Sequence Changes in a Minibinder against a Flavodoxin Domain-Containing Protein

The target is a flavodoxin domain-containing protein from Eubacteriales, and the sequence used here may be one domain of it. Flavodoxin-like domains typically bind a flavin cofactor and take part in electron transfer. The binder is a 66-residue minibinder with three helices joined by loops. Every structure and every outcome below is computed: each verdict reports how a structure prediction model sees the interface, and none is a laboratory measurement.

Target sequence: MKPTAIVYTSNTGKTERYARMLSNELSIPAYSISQAKKSLEKGADIIYMGWLMAATVKDLPKANKKYNVCAVCGVGLCPTGEMLSEVRSAARIPDNIPLFTVQGGMDKEKLKGVYAIMIKMLIKMVSSKKDKTEGDVAMLDLLLKGGDYVCKENLLSVIEWYNKE
Starting binder sequence: SELEEAREFLEELRAGRYDELPPESREALERVLRRYIENAGEPDNEAYFRDARRLVFNLEGIEEES

Modelled complex:
Amino acid sequence: MKPTAIVYTSNTGKTERYARMLSNELSIPAYSISQAKKSLEKGADIIYMGWLMAATVKDLPKANKKYNVCAVCGVGLCPTGEMLSEVRSAARIPDNIPLFTVQGGMDKEKLKGVYAIMIKMLIKMVSSKKDKTEGDVAMLDLLLKGGDYVCKENLLSVIEWYNKE
Amino acid sequence: SELEEAREFLEELRAGRYDELPPESREALERVLRRYIENAGEPDNEAYFRDARRLVFNLEGIEEES
Repeated sequence: MKPTAIVYTSNTGKTERYARMLSNELSIPAYSISQAKKSLEKGADIIYMGWLMAATVKDLPKANKKYNVCAVCGVGLCPTGEMLSEVRSAARIPDNIPLFTVQGGMDKEKLKGVYAIMIKMLIKMVSSKKDKTEGDVAMLDLLLKGGDYVCKENLLSVIEWYNKE
Repeated sequence: SELEEAREFLEELRAGRYDELPPESREALERVLRRYIENAGEPDNEAYFRDARRLVFNLEGIEEES
């Protein structure tokens, strides 16, 4: 079944930026989850995009209750395509549902209180690994510098999947 | 020490000091801290580093200012 809409949940705007890019590439509308209540019928075939939290996808359970989620795209800090098994497990995404992860970013200047402490502790934990992979080095660099990695090229796997439906 | 800092942070987390965090983030952070404390001195514990990576995913979208 080919999705006819994108439904998304965004916090810092990076997921929304990806949803708008994907909407343009696929020529289907994108709605926030609140807008979708007014614009989409129950059971509509959708791509769901949400930001990642503890490898779970924000509001995915709400989307699953209302719509037929044909594919899930998680927006997070790790490089595009990483953490797929962790997200699938934590978000309880069935093996037959395509899952994509894309790199969004972190605004280091906006970190407050406990989030700043969490980043400090993560830097220490990742730095202590003796045989770092390229992914570990990239994660450490992101934790140290922050950044904005939203780009259309990170959506290529989602676009290719959609075009094969 | 890093271990003492981790234990202190875990105590603060359990005492409700950081209840502004989403529940899923608090659970992930507790899991990472517990594993760090339990596996102190274990080199290259992949489960531990996988849990730290999950916490990184928690940070996307934390701050949005209007």

The target site combines helical segments, strand ends and loops. Its helices offer many nonpolar side chains, among them Val114, Ile117, Met118, Met121, Leu122, Met125 and Met139, with charged Lys124, Lys129 and Asp136 among them. Beside them lie the strand residues Trp51, Leu52 and Val75 and loops that include Thr12, Leu77, Cys78 and Asp107. The model finds no dependable placement for the starting binder, which serves as the first template.

Carrying E63T, a change in the binder's C-terminal loop, the mutant is predicted to bind like the template. The edit replaces an acidic side chain with a smaller, neutral one. Neither version is placed reliably, so no contacts can be compared, and the template stays as it is.

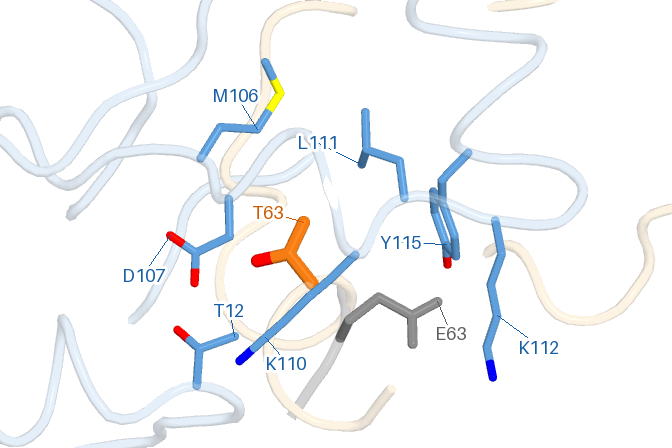
Close-up of E63T, with the old side chain in gray, the new one in orange and target residues, including Thr12, Met106, Asp107 and Lys110, in blue. Throughout, dashed lines are the polar contacts of just the one model drawn; a bond that most other predictions lack is treated as absent in the text.

Introducing F9Y into helix 1 leaves the predicted affinity for the target unchanged. The edit adds a hydroxyl group to an aromatic ring. Again neither version has a dependable placement, so the model gives no view of what the hydroxyl does, and Phe9 is retained.

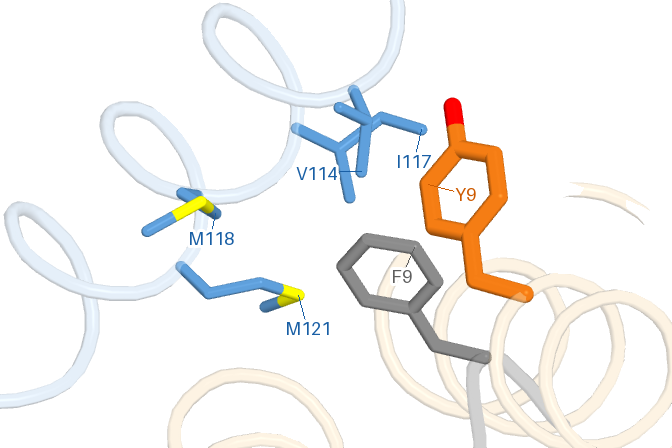
Close-up of F9Y, with target residues Val114, Ile117, Met118 and Met121.

Predicted binding is examined next for the F57W mutant, near the end of helix 3, and the result is a gain over the template. The complex now has a dependable placement. Trp57 rests against Leu77, Cys78, Pro79, Met83, Met139 and Leu142 of the target, while its backbone hydrogen-bonds with the backbone of Leu77 and Cys78. The larger aromatic surface probably suits this largely nonpolar pocket. F57W enters the template.

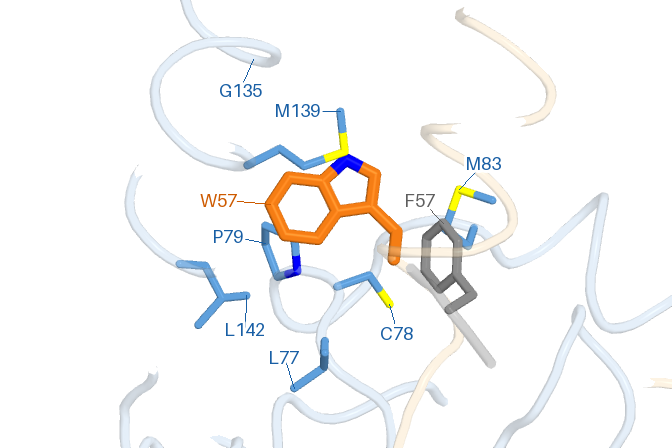
Close-up of F57W, the old binder laid onto the new pose, with target residues Leu77, Cys78, Pro79, Met83, Met139 and Leu142.

Carrying E60R, in the loop after helix 3, the mutant is predicted to bind worse than the template. Glu60 hydrogen-bonds to the target's Thr12, lies against Trp51, Val75 and Gly76, and pairs through its backbone with Leu52. With Arg60 the dependable placement is lost. The edit changes both size and charge, and a longer, positive side chain may fit poorly here. Glu60 is kept.

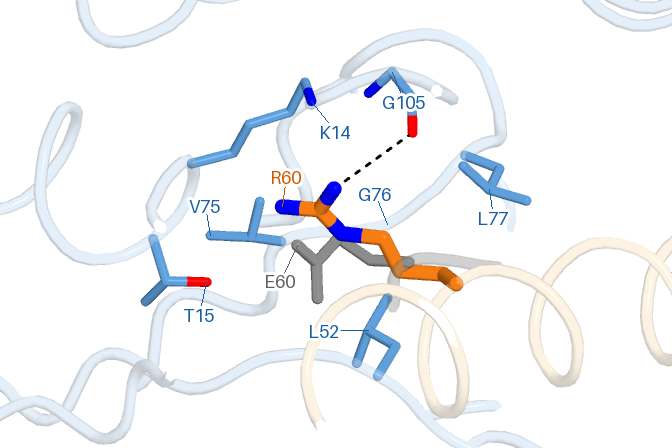
Close-up of E60R, with target residues Lys14, Leu52, Val75, Gly76 and Leu77.

Introducing V56S into helix 3 decreases the predicted affinity for the target. Val56 sits against the target's Leu122, Met139 and Leu143; the serine mutant has no reliable placement. The likely reason is that a small polar side chain is a poor substitute for a nonpolar one among such neighbours. The template keeps Val56.

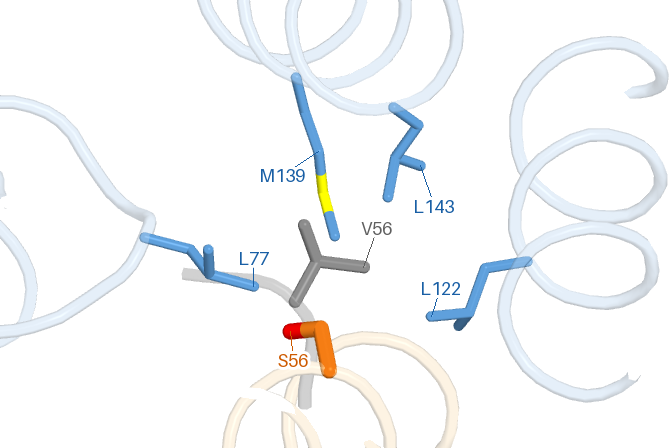
Close-up of V56S, with target residues Leu77, Leu122, Met139 and Leu143.

Predicted binding is examined for the L21G mutant, in the loop between helices 1 and 2, and the result is a large loss relative to the template. Leu21 covers the target's Val114 and Tyr115. Gly21 has no side chain with which to do so, and the complex is no longer placed dependably. Loss of nonpolar contact is the plausible cause, and Leu21 remains.

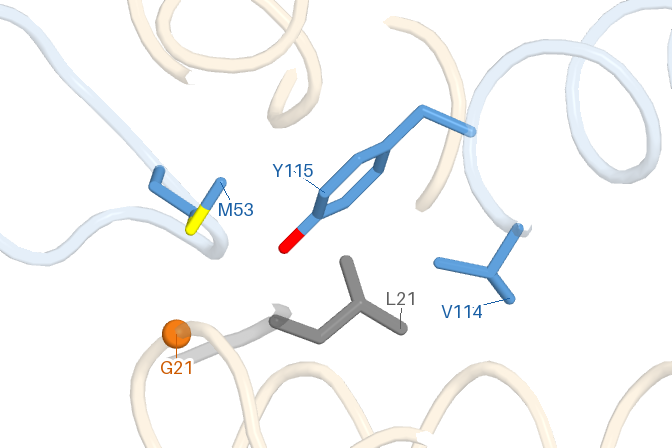
Close-up of L21G, with target residues Met53, Val114 and Tyr115.

Carrying E60D, the mutant is predicted to bind worse than the template. This edit keeps the negative charge of Glu60 but shortens the side chain. The template's contacts with Thr12, Trp51, Leu52, Val75 and Gly76 have no dependable counterpart in the mutant. Charge alone evidently does not preserve the predicted result, though the contacts do not show why so small a change matters. Glu60 stays.

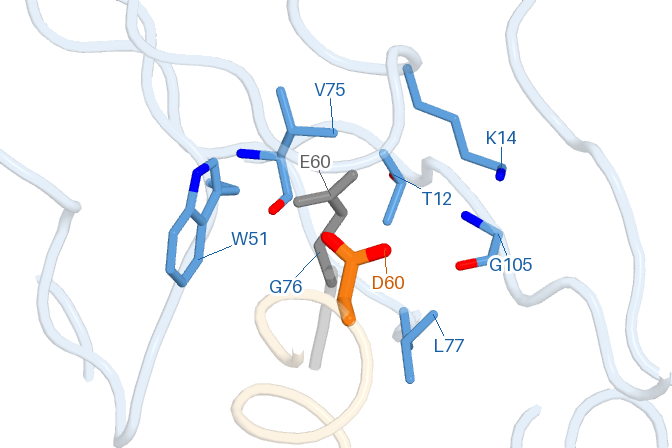
Close-up of E60D, with target residues Thr12, Trp51, Val75, Gly76 and Leu77.

Introducing R53V into helix 3 greatly decreases the predicted affinity for the target. Arg53 forms a salt bridge with the target's Asp136 and touches Met139, although it also lies near the like-charged Lys129. Valine cannot form that salt bridge, which probably contributes to the loss of a dependable placement. Arg53 is retained.

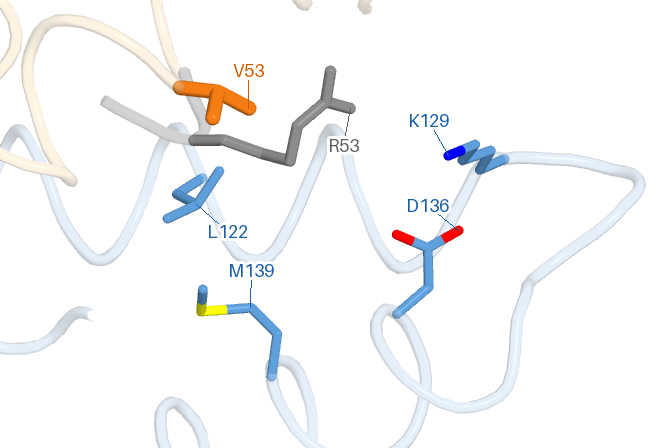
Close-up of R53V, with target residues Leu122, Lys129, Asp136 and Met139.

Predicted binding is examined for the Y48F mutant, in helix 3, and the result is a gain over the template. Both Tyr48 and Phe48 lie against the target's Met125. Elsewhere, the binder's Phe49 gains contact with Val126, while Val32 loses contact with Met125. Removing a polar hydroxyl may suit the nonpolar methionine better, though the contact itself is unchanged. Y48F joins F57W in the template.

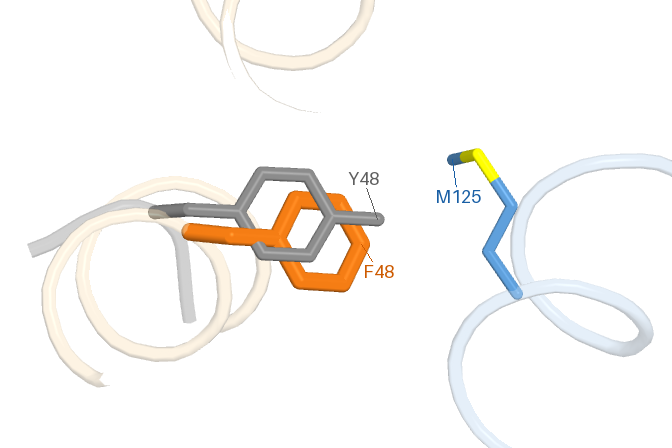
Close-up of Y48F, with target residue Met125.

Carrying Y18F, in the loop after helix 1, the mutant is predicted to bind worse than the template. The ring still meets the target's Val114 and Ile117. Away from the edit, the binder's Glu2 loses its contact with Lys124, and Phe9 loses Val114. The hydroxyl appears to be useful, but the contacts at this position do not reveal how. Tyr18 is kept.

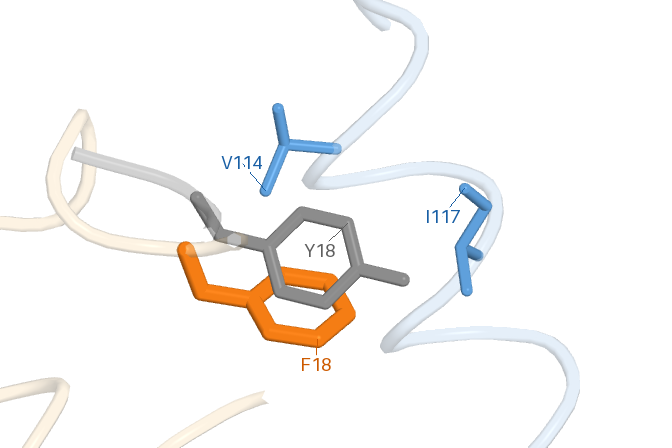
Close-up of Y18F, the old binder laid onto the new pose, with target residues Val114 and Ile117.

Introducing L21V into the same loop decreases the predicted affinity for the target. Val21 still touches Val114 and Tyr115, as Leu21 does. The mutant gains a salt bridge between the binder's Arg54 and the target's Glu86, but Pro43 loses contact with Lys129. The smaller side chain probably fills the space less well, in keeping with the result for glycine. Leu21 stays.

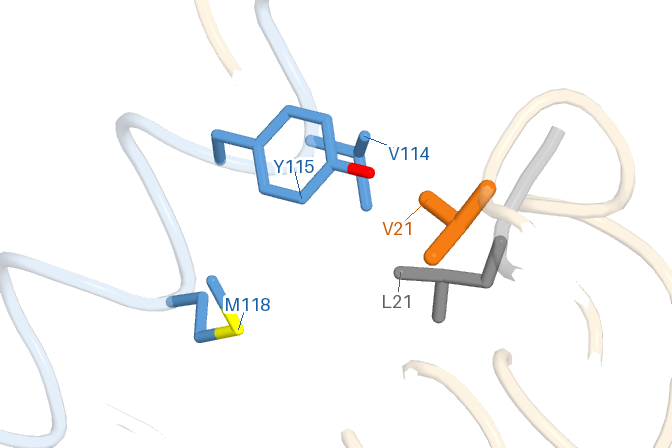
Close-up of L21V, with target residues Val114, Tyr115 and Met118.

Predicted binding is examined for the Y36F mutant, in helix 2, and the result is a loss relative to the template. Phe36 keeps the contact with the target's Met125 and adds Ser128. The binder's Val32 and Leu33 also reach Met125, and Phe49 reaches Asp136, whereas Phe9 loses Val114 and Tyr18 loses Ile117. Arg53 is no longer close to Lys129. These mixed changes do not explain the loss, and Tyr36 is retained.

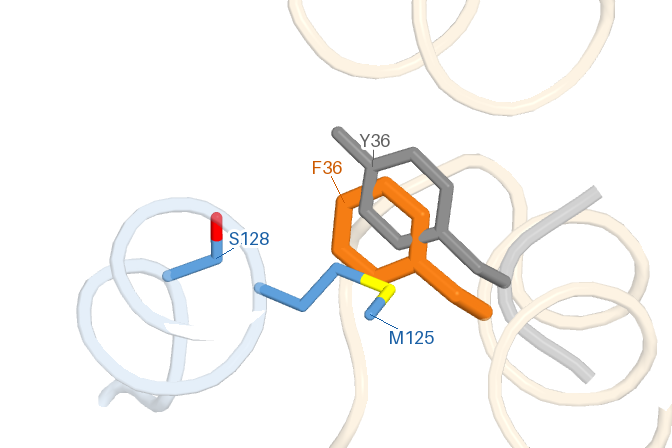
Close-up of Y36F, with target residues Met125 and Ser128.

Carrying E5L, in helix 1, the mutant is predicted to bind far worse than the template. Glu5 forms a salt bridge with the target's Lys124. Leucine has no charge with which to replace it, a likely factor in the loss of a dependable placement. Glu5 remains.

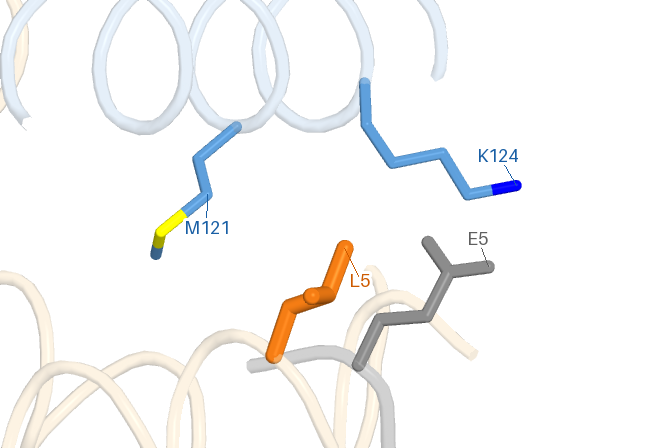
Close-up of E5L, with target residues Met121 and Lys124.

Introducing F49W into helix 3 increases the predicted affinity for the target. Phe49 touches Val126 and Lys129; Trp49 keeps both and adds Met125. The binder's Val32 also regains Met125, while Pro43 loses Ser128 and Lys129. The broader aromatic surface plausibly accounts for the added contact. The template now carries F57W, Y48F and F49W.

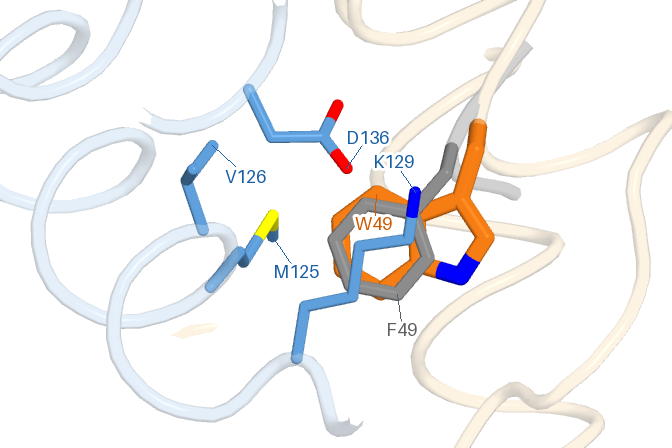
Close-up of F49W, with target residues Met125, Val126, Lys129 and Asp136.

Predicted binding is examined for the E65D mutant, near the C-terminus, and the result is parity with the template. Glu65 makes only marginal contact with the target's Asn11, and so does Asp65. The binder's Glu63 loses contact with Met106. A shorter acid at so peripheral a position probably has little to disturb. Glu65 stays.

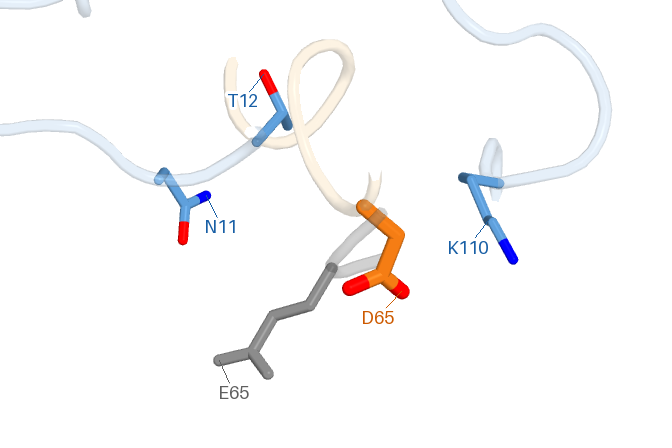
Close-up of E65D, with target residues Asn11, Thr12 and Lys110.

Carrying E20F, in the loop between helices 1 and 2, the mutant is predicted to bind far worse than the template. Glu20 touches the target's Val114, and its backbone hydrogen-bonds to Tyr115. Phe20 leaves the complex without a dependable placement. A bulky, nonpolar ring may be poorly accommodated where a charged side chain sits. Glu20 is kept.

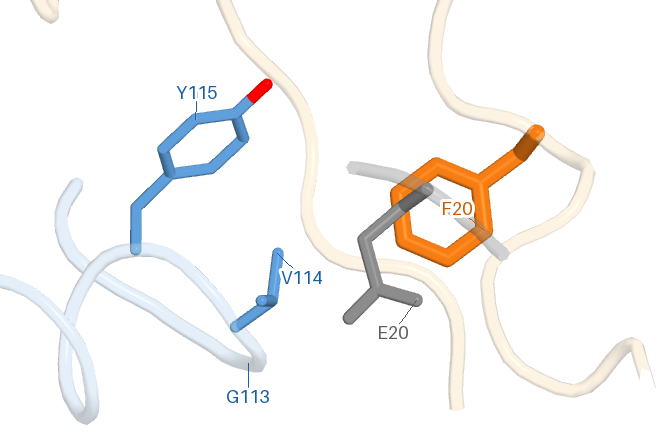
Close-up of E20F, with target residues Gly113, Val114 and Tyr115.

Introducing E63D into the C-terminal loop leaves the predicted affinity for the target unchanged. Asp63 preserves the salt bridge with Lys14, the side-chain hydrogen bond to the backbone of Asp107 and contact with Lys110. It gives up contact with Thr12 and Met106 and the nearness of like charge at Asp107, while the neighbouring Glu64 loses Lys112. The retained polar contacts may offset the shorter reach. Glu63 remains.

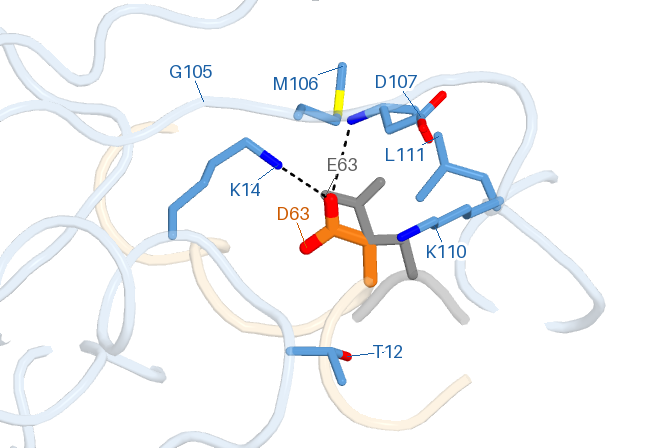
Close-up of E63D, with target residues Thr12, Lys14, Met106, Asp107 and Lys110.

Predicted binding is examined for the Y18H/L21F/Y36W/L55Y mutant, and the result is a large loss relative to the template. In the template, Tyr18 meets Val114 and Ile117, Leu21 meets Val114 and Tyr115, Tyr36 meets Met125, and Leu55, in helix 3, meets Met118 and Leu122. None of the replacements has a dependable placement. Altering four contacting side chains together may disrupt the fit, but no single edit can be blamed. All four original residues stay.

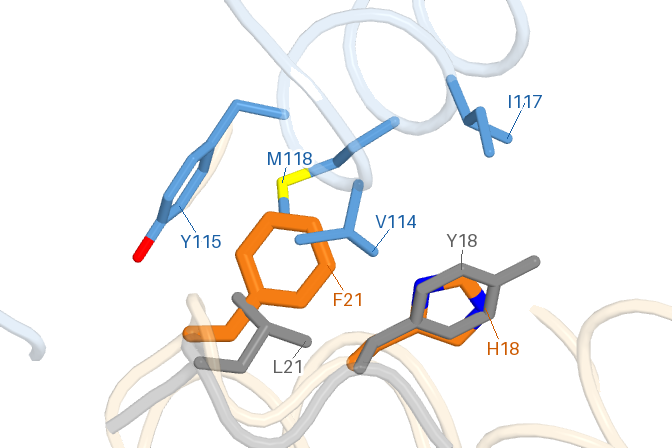
Close-up of L21F and Y18H, the variant laid onto the earlier design's pose, with target residues Val114, Tyr115, Ile117 and Met118.

Carrying R34E/N58T/E60G/E63S, the mutant is predicted to bind far better than the template. Residue 34, in helix 2, has no steady target contact before or after. At the end of helix 3, Thr58 keeps a side-chain hydrogen bond to the backbone of Ala55, pairs through its backbone with Ala54, and touches Ala55 and Met83; Asn58 touches Ala54 and Ala55. Gly60 gives up the side-chain contacts of Glu60 but pairs through its backbone with Leu52. Ser63 loses the salt bridge with Lys14, yet still hydrogen-bonds to the backbone of Asp107. Elsewhere, Pro22 gains Trp51, and the backbone of Leu59 pairs with that of Leu77. Smaller side chains in the loop may allow a closer fit, but the gain belongs to the four edits jointly. All four are carried forward.

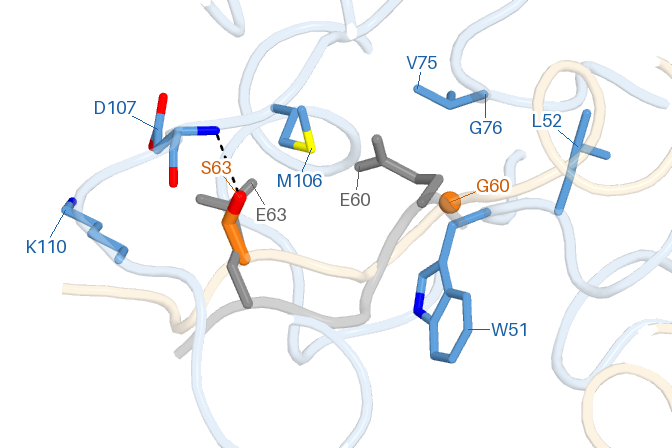
Close-up of E63S and E60G, with target residues Trp51, Leu52, Val75, Gly76, Met106, Asp107 and Lys110.

This last mutant is the best design overall by prediction, and is placed far above the starting binder. It combines F57W, Y48F, F49W, R34E, N58T, E60G and E63S.

Final binder sequence: SELEEAREFLEELRAGRYDELPPESREALERVLERYIENAGEPDNEAFWRDARRLVWTLGGISEES

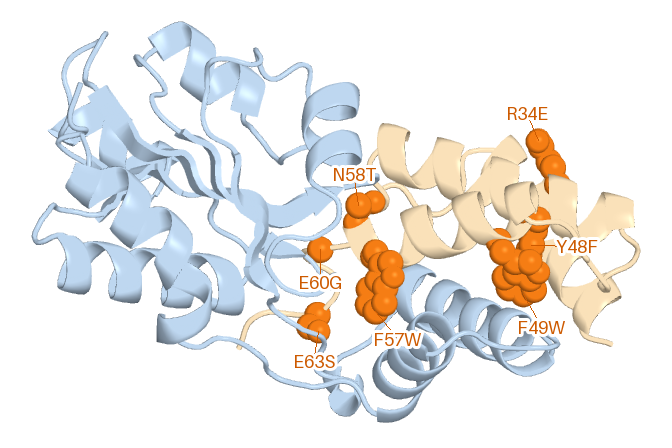
The whole final complex, with the target in pale blue, the binder in pale orange and the side chains that differ from the start as orange spheres.

Taken together, the predictions favor a binder whose helix 3 presents a broad nonpolar surface with one well-placed positive charge. Position 57 favors tryptophan over phenylalanine against the pocket around Leu77, Pro79 and Met139, and position 49 favors it beside Met125 and Val126. Position 48 favors phenylalanine over tyrosine, and position 56 favors valine over serine. Arginine at position 53 faces Asp136, just as glutamate at position 5 faces Lys124; the predictions disfavor replacing either with a nonpolar residue.

Around Val114 and Tyr115, position 21 favors leucine: glycine and valine each fare worse alone, while phenylalanine appears only in an unsuccessful combination. Tyrosine is preferred to phenylalanine at positions 18 and 36, for reasons the contacts leave open, and phenylalanine is best avoided at position 20.

The C-terminal loop calls for more caution. At position 60, arginine and aspartate are both disfavored relative to glutamate, whereas glycine appears in the best combination. Serine at 63 and threonine at 58 belong to that same combination, so their separate value is unknown. Position 63 tolerates aspartate in place of glutamate, and position 65 does the same. The predictions therefore favor compact residues across this loop as a set, not as proven single edits.